Editing an antibody Fv against a bacterial GST N-terminal domain-containing protein

The starting design is an antibody Fv whose heavy chain (HC) and light chain (LC) both rest on the target, a bacterial GST N-terminal domain-containing protein.

Target: MDLKLYYKETCPFCKKVLRFIEKKGIKDVELVDIKADEANEKYLIEKGGMDQVPCLFIDEKPMYESMDIIKFLDEKFQ

Starting design: VH: QVQLQESGPGLVKPSETLSLTCTVSGFPVSYSLWHWVRQAPGKGLEWLGVIRPFLSPLYNTPFTSRLTISVDTSKNQFSLKLSSVTAADTAVYYCARLRDEAFAHWGQGTLVTVSS VL: EIVLTQSPDFQSVTPKEKVTITCRASQSVGIALHWYQQKPDQSPKLLIKHAKELLSGIPSRFSGSGSGTDFTLTINSLEAEDAATYYCQQSDKYPLTFGQGTKLEIK

Backbone model:
């Protein structure tokens, strides 16, 4: 299972997910800053269908909304 | 551009199952968070539940034993079934899409009356 | 469950006056607090998301403020078309919850 979290540092809902990942010690999620490289934002729009963060890609399929991303990660990495 | 439209019977007898369908246009049903919200006549809004990718449906606590939300990707629809209805389930039922934390897209609502 | 309590429940208002509606959450929701307008026989309409972000097409007389537990919706020169019921809603935790509503009427 390939997990990539697309985020930006100024997004409070992204910070909510990032704090959860840190608190739980989850290490198997790649963190992708959409402001660090233009290609990252392009991928998000093309594969996610919209320029919205946070977005967790699960085997290249998008999951939006911080509440649900956190719920998925909590269930996956109990 | 995204549009949601509820459909189903407007009258349901007590103890039967209320069944509604939300038809989605302008966006794939498999890629978003789909909610049901209801409003009893003259009352406030009540969240019923959600279905979304990769997770089991989630239902508001009072409805966990009676509510089923499902999706049909081939028809681009999601549905609500509420079993064992009483007059207290009379309400306008809305389907809605959560995006960026908030409900920007709602169906027009459909009144379901539970009566003998 | 996060309970949202709005104040007032009802207010009769003269056009061009400033209107303030409050929403208090039983626990912090950060900025995950949103405001809706609902007119009779219509679906709710999203006005403000994330406590203070005005949606495109919503008149600038509407504004939102607050974070955590205390939130305010302000209408900064009421117009007759603003007669409606207003709801706050939180998305910080499931179950999603709405305030009980504030009904505004025009005098």
């Amino acid at each position: 299972m390939d997990l990539k979290l697309y985020y930006k540092e100024t997004c409070p809902f992204c910070k909510k997910v990032l704090r959860f990942i840190e608190k739980k010690g989850i290490k198997d999620v790649e963190l992708v800053d959409i402001k660090a490289d233009e290609a990252n934002e392009k991928y998000l729009i093309e594969k996610g269908g919209m320029d919205q963060v946070p977005c967790l890609f699960i085997d290249e399929k998008p999951m939006y909304e911080s509440m649900d991303i956190i719920k998925f990660l909590d269930e996956k990495f109990q | 551009q995204v549009q949601l439209q509820e459909s189903g019977p407007g009258l349901v007898k007590p103890s039967e199952t209320l069944s509604l369908t939300c038809t989605v246009s302008g966006f794939p049903v498999s890629y978003s968070l789909w909610h049901w919200v209801r409003q009893a006549p003259g009352k406030g809004l009540e969240w019923l539940g959600v279905i979304r990718p990769f997770l089991s449906p989630l239902y508001n606590t009072p409805f966990t034993s009676r509510l089923t939300i499902s999706v049909d990707t081939s028809k681009n629809q999601f549905s609500l079934k509420l079993s064992s209805v009483t007059a207290a389930d009379t309400a306008v039922y809305y389907c809605a899409r959560l995006r960026d934390e908030a409900f920007a897209h709602w169906g027009q609502g459909t009144l379901v009356t539970v009566s003998s | 469950e996060i309970v949202l309590t709005q104040s007032p429940d009802f207010q009769s208002v003269t056009p061009k006056e400033k209107v303030t509606i409050t929403c208090r959450a039983s626990q912090s929701v950060g900025i995950a607090l949103h405001w809706y307008q609902q007119k009779p026989d219509q679906s709710p309409k999203l006005l403000i998301k994330h406590a203070k972000e005005l949606l495109s097409g919503i008149p600038s007389r509407f504004s939102g403020s607050g974070s955590g537990t205390d939130f305010t919706l302000t209408i900064n020169s009421l117009e007759a078309e603003d007669a409606a019921t207003y709801y706050c809603q939180q998305s910080d935790k499931y179950p999603l919850t709405f305030g009980q509503g504030t009904k505004l009427e025009i005098k």

Numbering is sequential along each chain, and residues without an HC or LC label belong to the target. All structures and binding changes here are computed predictions, with nothing measured at the bench.

CDR-H3 lies across M50, Q52, E65 and S66. In CDR-H2, HC F54 and HC L55 cover a nonpolar patch formed by I58, M63 and F72, while HC R52 makes a salt bridge with D68. The light chain leans on P12, F13 and M67, and LC D92 pairs with K16.

1. HC L98G probably leaves the Fv binding less tightly than the starting design, which remains the incumbent, or best design so far. This CDR-H3 leucine rests against E65, which glycine only grazes. Neighboring loop residues lose packing on M50 and Q52, and new contacts elsewhere do not compensate. The leucine may both fill space and steady the loop.

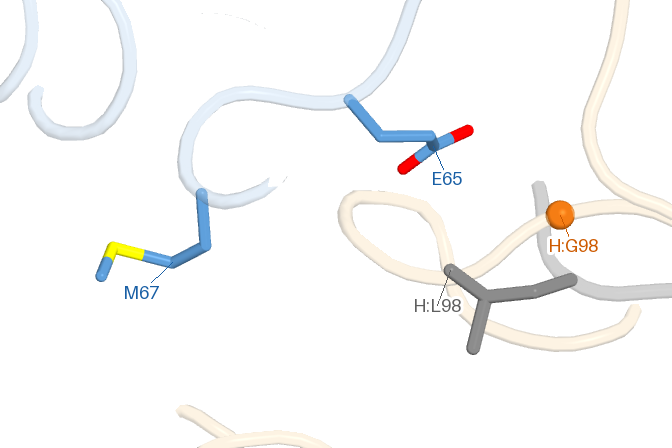
HC L98G beside E65 and M67, with the old side chain gray, the new one orange and target residues blue. In every panel, a dashed line is a polar contact in that particular model; the description keeps to bonds found in a majority of the models.

2. Modeling suggests that with HC R99H the Fv gains affinity, and this variant becomes the incumbent. At this CDR-H3 position, arginine and histidine both touch M50 and hydrogen-bond to Q52, so the contacts do not explain the gain.

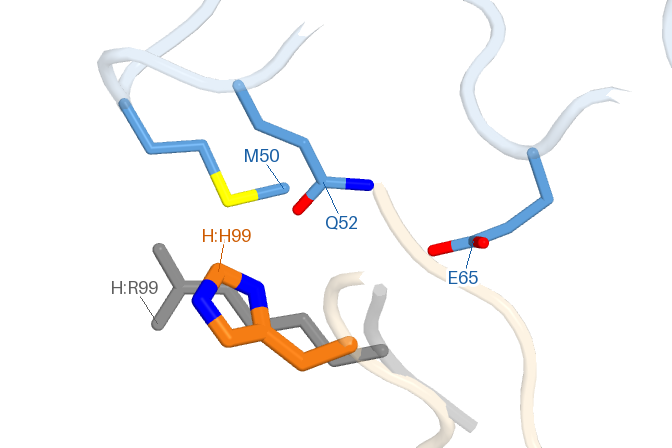
HC R99H with target residues M50, Q52 and E65.

3. Set against the incumbent, HC S32D shows far inferior predicted binding and is dropped. The CDR-H1 serine has no consistent contact with the target, and the variant cannot be placed reliably, so the cause remains open.

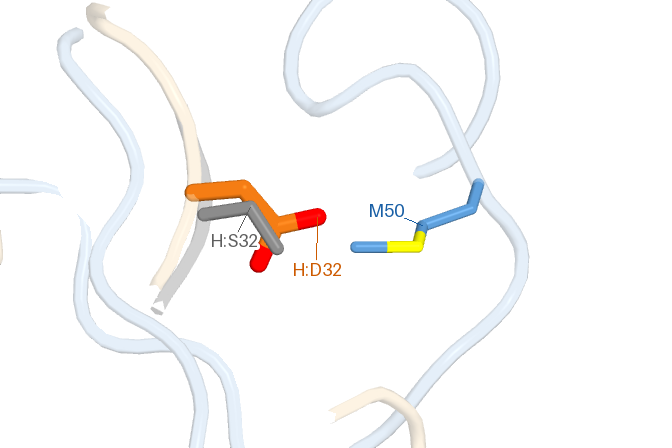
HC S32D with target residue M50.

4. LC L96A is expected to leave the Fv binding less tightly, and the incumbent stands. The CDR-L3 leucine lies against M67 on a target helix. Alanine appears too short to keep this hydrophobic contact, and HC F54 also parts from F72.

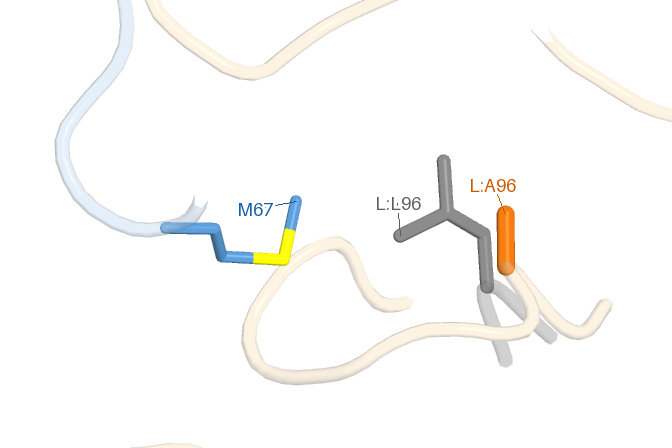
LC L96A with target residue M67.

5. With HC L55Y, the modeled Fv gains affinity, and the edit is carried forward. The CDR-H2 leucine touches M63, D68, K71 and F72. Tyrosine instead lies on the strand residues I58, P62 and M63 and hydrogen-bonds to the backbone of K61 and P62. HC F54 leaves its nonpolar patch for P62, while HC Y31 settles on G48 and G49. A ring with a hydroxyl plausibly suits a surface offering both nonpolar side chains and exposed backbone.

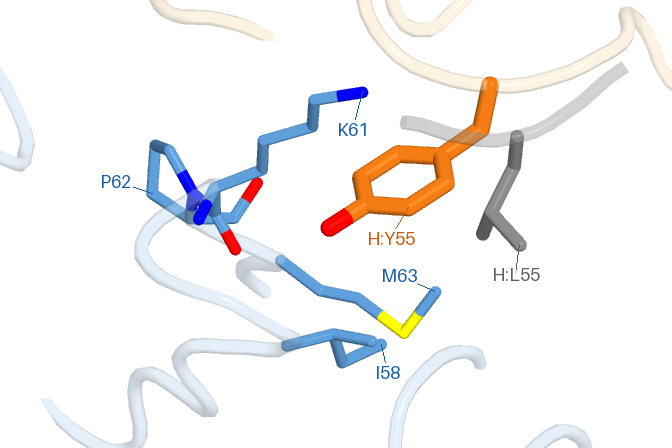
HC L55Y with I58, K61, P62 and M63, the old binder overlaid on the new pose.

6. Compared with the new incumbent, HC Y31K is far inferior in predicted binding and is discarded. The CDR-H1 tyrosine covers G48, G49 and P62. Lysine instead bonds to the backbone of I45 and, through its own backbone, to that of D51, and the Fv sits differently. A flat ring probably fits the glycine pair better than a flexible, charged chain does.

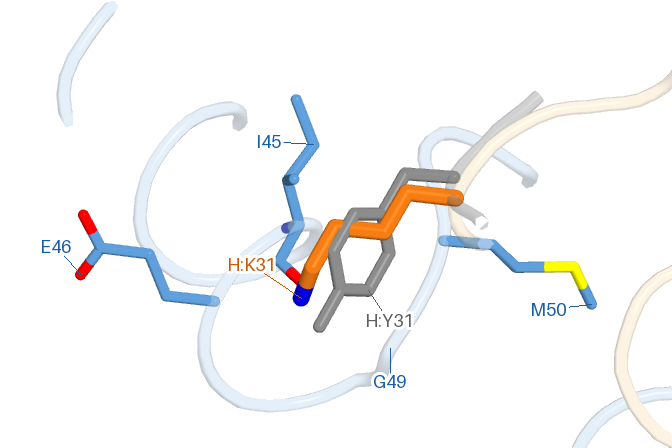
HC Y31K with I45, E46, G49 and M50, the old binder overlaid on the new pose.

7. HC E101Y is predicted to leave the Fv binding much less tightly, so glutamate stays. This CDR-H3 residue touches F13 and hydrogen-bonds to S66, although it sits near the like charge of E65. Tyrosine removes that charge and still engages F13 and S66, but HC D100 loses its backbone hydrogen bond to E65. The bulky ring may displace the loop.

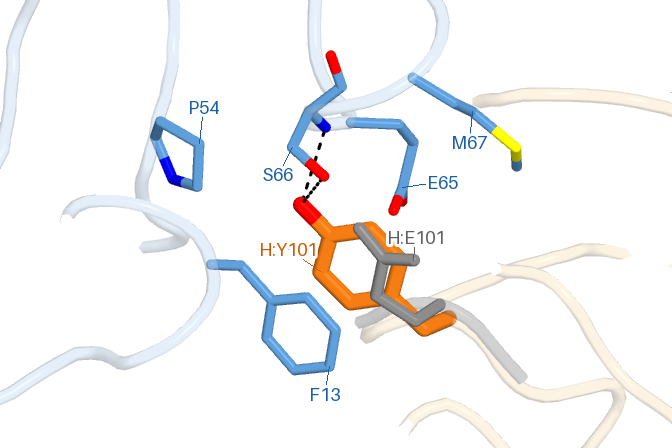
HC E101Y among F13, E65, S66 and M67.

8. Modeling suggests that HC L33N raises affinity, and the variant becomes the incumbent. In CDR-H1, leucine's packing against E65 gives way to a hydrogen bond from asparagine to D68. A small amide seems better matched to this acidic surface, even though HC Y55 gives up its bond to the P62 backbone.

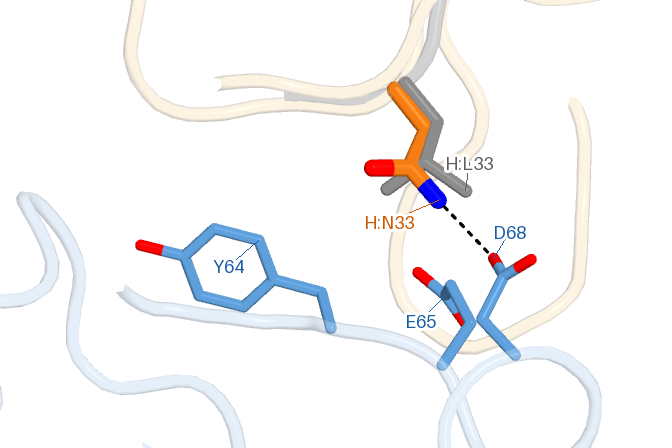
HC L33N with Y64, E65 and D68.

9. Against this incumbent, the computed binding of HC Y55V is far inferior, and tyrosine is kept. Valine touches M63 and F72 but misses I58, P62 and the K61 backbone. HC F54 returns to I58 and M63, and HC Y31 lifts off the glycine pair. This largely reverses trial 5, suggesting that the tyrosine helps position both loops.

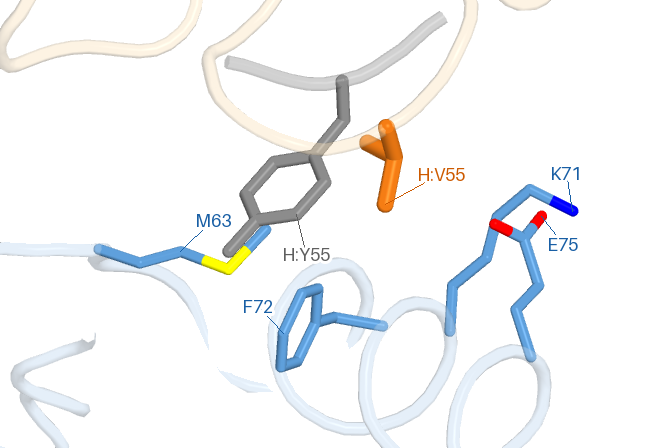
HC Y55V with M63, K71, F72 and E75, the old binder overlaid on the new pose.

10. LC A32F is expected to make binding much weaker and is set aside. The CDR-L1 alanine sits against F13. Phenylalanine reaches K16 as well, and LC Y94 picks up K71, but LC I31 loses P12 and F13. The ring apparently crowds its neighbor off the helix.

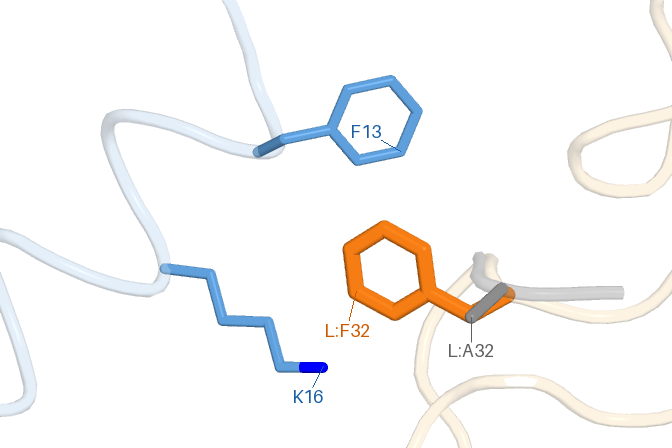
LC A32F with F13 and K16.

11. With HC Y55H, the modeled Fv loses affinity, and the incumbent holds. Histidine keeps M63 and bonds to the P62 backbone, but lacks tyrosine's packing on I58 and P62 and its bond to K61. A smaller polar ring seems a partial substitute, which fits a milder loss than with valine.

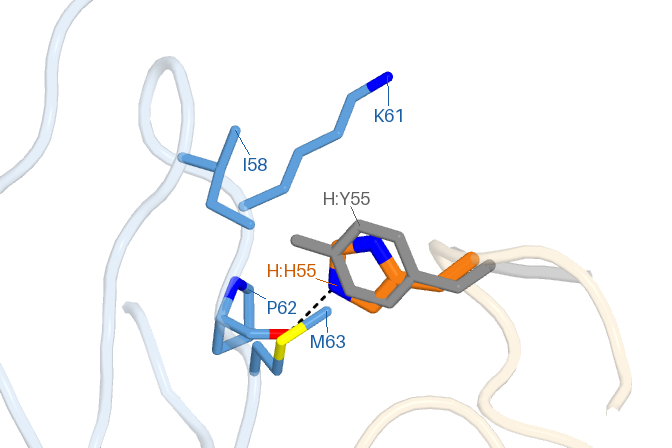
HC Y55H with I58, K61, P62 and M63.

12. Beside the incumbent, LC D92P has far inferior predicted binding and is rejected. The CDR-L3 aspartate forms a salt bridge with K16, whereas proline merely brushes M67. LC I31 also loses P12, and HC E101 its bond to the S66 backbone. Both the missing charge and proline's constrained backbone may contribute.

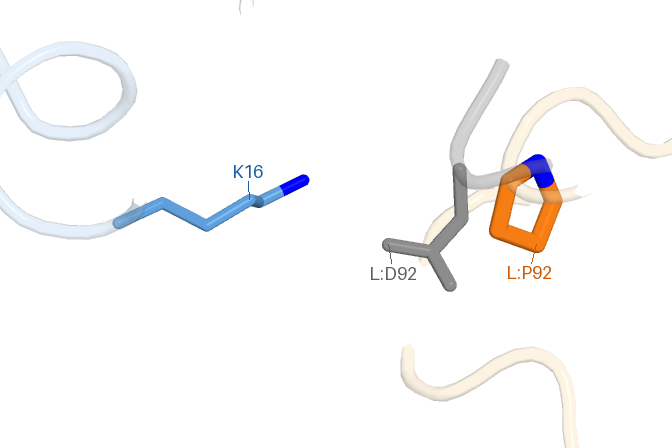
LC D92P with target residue K16.

13. HC E101I is predicted to leave the Fv binding less tightly and is not kept. Isoleucine packs against F13 and E65 and preserves the backbone hydrogen bond to E65, but its side chain cannot bond to S66. LC A32 loses F13 while LC S91 gains M67. Relieving the charge repulsion apparently does not repay the lost contacts.

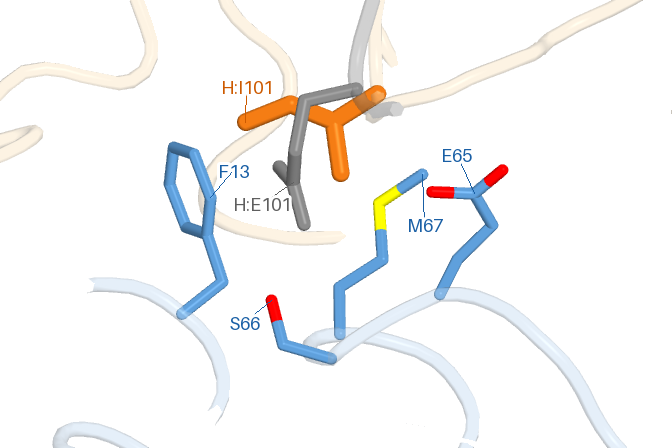
HC E101I among F13, E65, S66 and M67.

14. Modeling suggests a large loss of affinity with HC E101R, so the incumbent remains. Arginine gains a salt bridge with E65 and a bond to the V53 backbone, but gives up S66. As with tyrosine here, HC D100 loses its backbone bond to E65. Both large replacements fare worse than isoleucine, suggesting that the fit of the loop matters more than charge pairing.

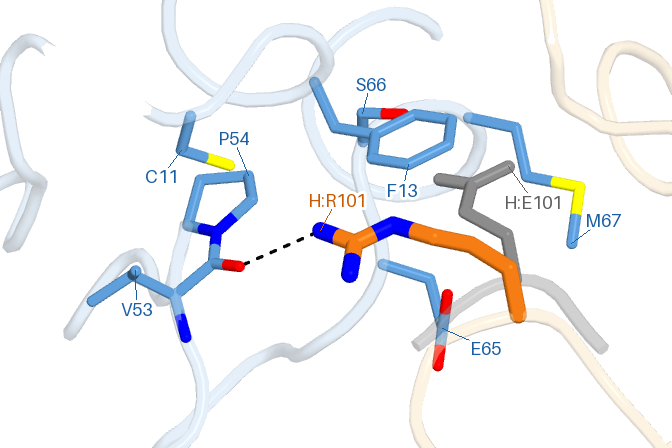
HC E101R among F13, V53, E65 and S66.

15. Weighed against the incumbent, HC R52Y is far inferior in computed binding and is dropped. This CDR-H2 edit exchanges the D68 salt bridge for packing on M63 and bonds to the backbone of P62, M63 and Y64. HC F54 and HC Y55 both lose P62, and the latter also loses its bond to K61. The new ring seems to abandon a useful charge pair and compete with its neighbors for the strand.

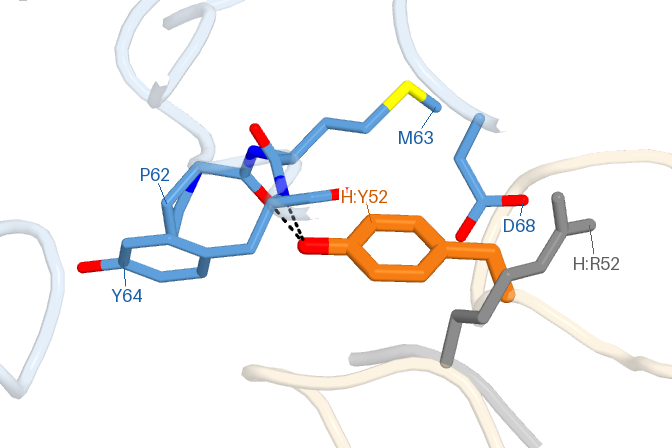
HC R52Y with P62, M63, Y64 and D68.

16. HC Y31M is expected to leave the Fv binding much less tightly, and tyrosine stays. Where the ring covers G48, G49 and P62, methionine only skims G48, G49 and M50. An uncharged chain thus fares poorly, as lysine does, which points to a need for tyrosine's shape.

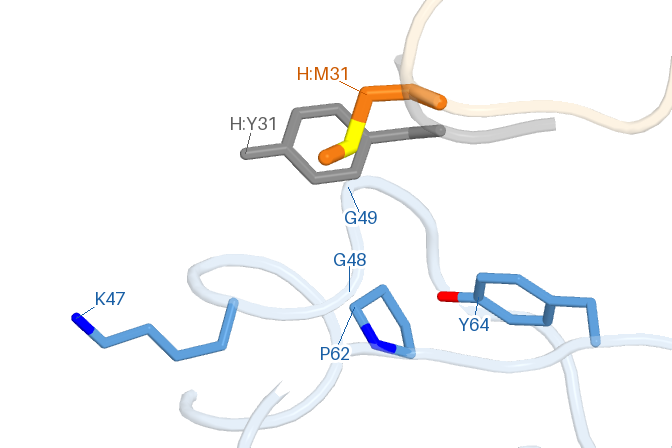
HC Y31M with K47, G48, G49, P62 and Y64.

The best design overall is the incumbent from trial 8, carrying HC R99H, HC L55Y and HC L33N. Its predicted binding is far better than that of the start, and its interface is modeled with confidence.

Final design: VH: QVQLQESGPGLVKPSETLSLTCTVSGFPVSYSNWHWVRQAPGKGLEWLGVIRPFYSPLYNTPFTSRLTISVDTSKNQFSLKLSSVTAADTAVYYCARLHDEAFAHWGQGTLVTVSS VL: EIVLTQSPDFQSVTPKEKVTITCRASQSVGIALHWYQQKPDQSPKLLIKHAKELLSGIPSRFSGSGSGTDFTLTINSLEAEDAATYYCQQSDKYPLTFGQGTKLEIK

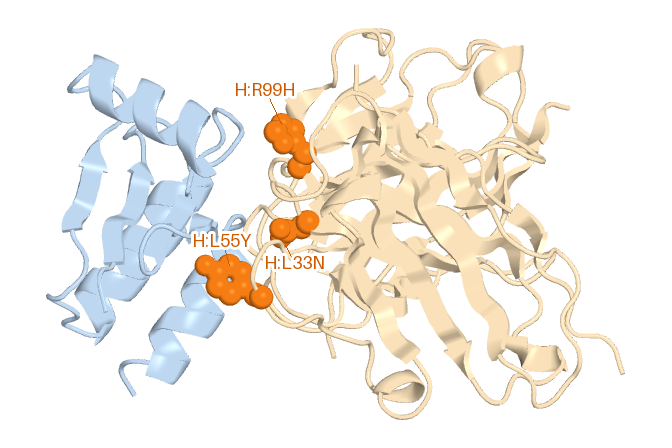
The whole final complex, with the target pale blue, the binder pale orange and side chains that differ from the start as orange spheres.

The predictions favor tyrosines at HC 31 and HC 55, one covering G48, G49 and P62, the other lying across I58, P62 and M63 and bonding to the K61 backbone. They favor arginine at HC 52 and asparagine at HC 33 facing D68, aspartate at LC 92 facing K16, and histidine over arginine at HC 99 beside Q52. Leucines suit HC 98 against E65 and LC 96 against M67. Around F13, the preferred residues are a small alanine at LC 32 and a glutamate at HC 101 that bonds to S66, despite the nearby E65. The predictions argue against adding bulk at those two positions, trimming the leucines, replacing the tyrosines with smaller or flexible side chains, breaking either salt bridge, or placing aspartate at HC 32.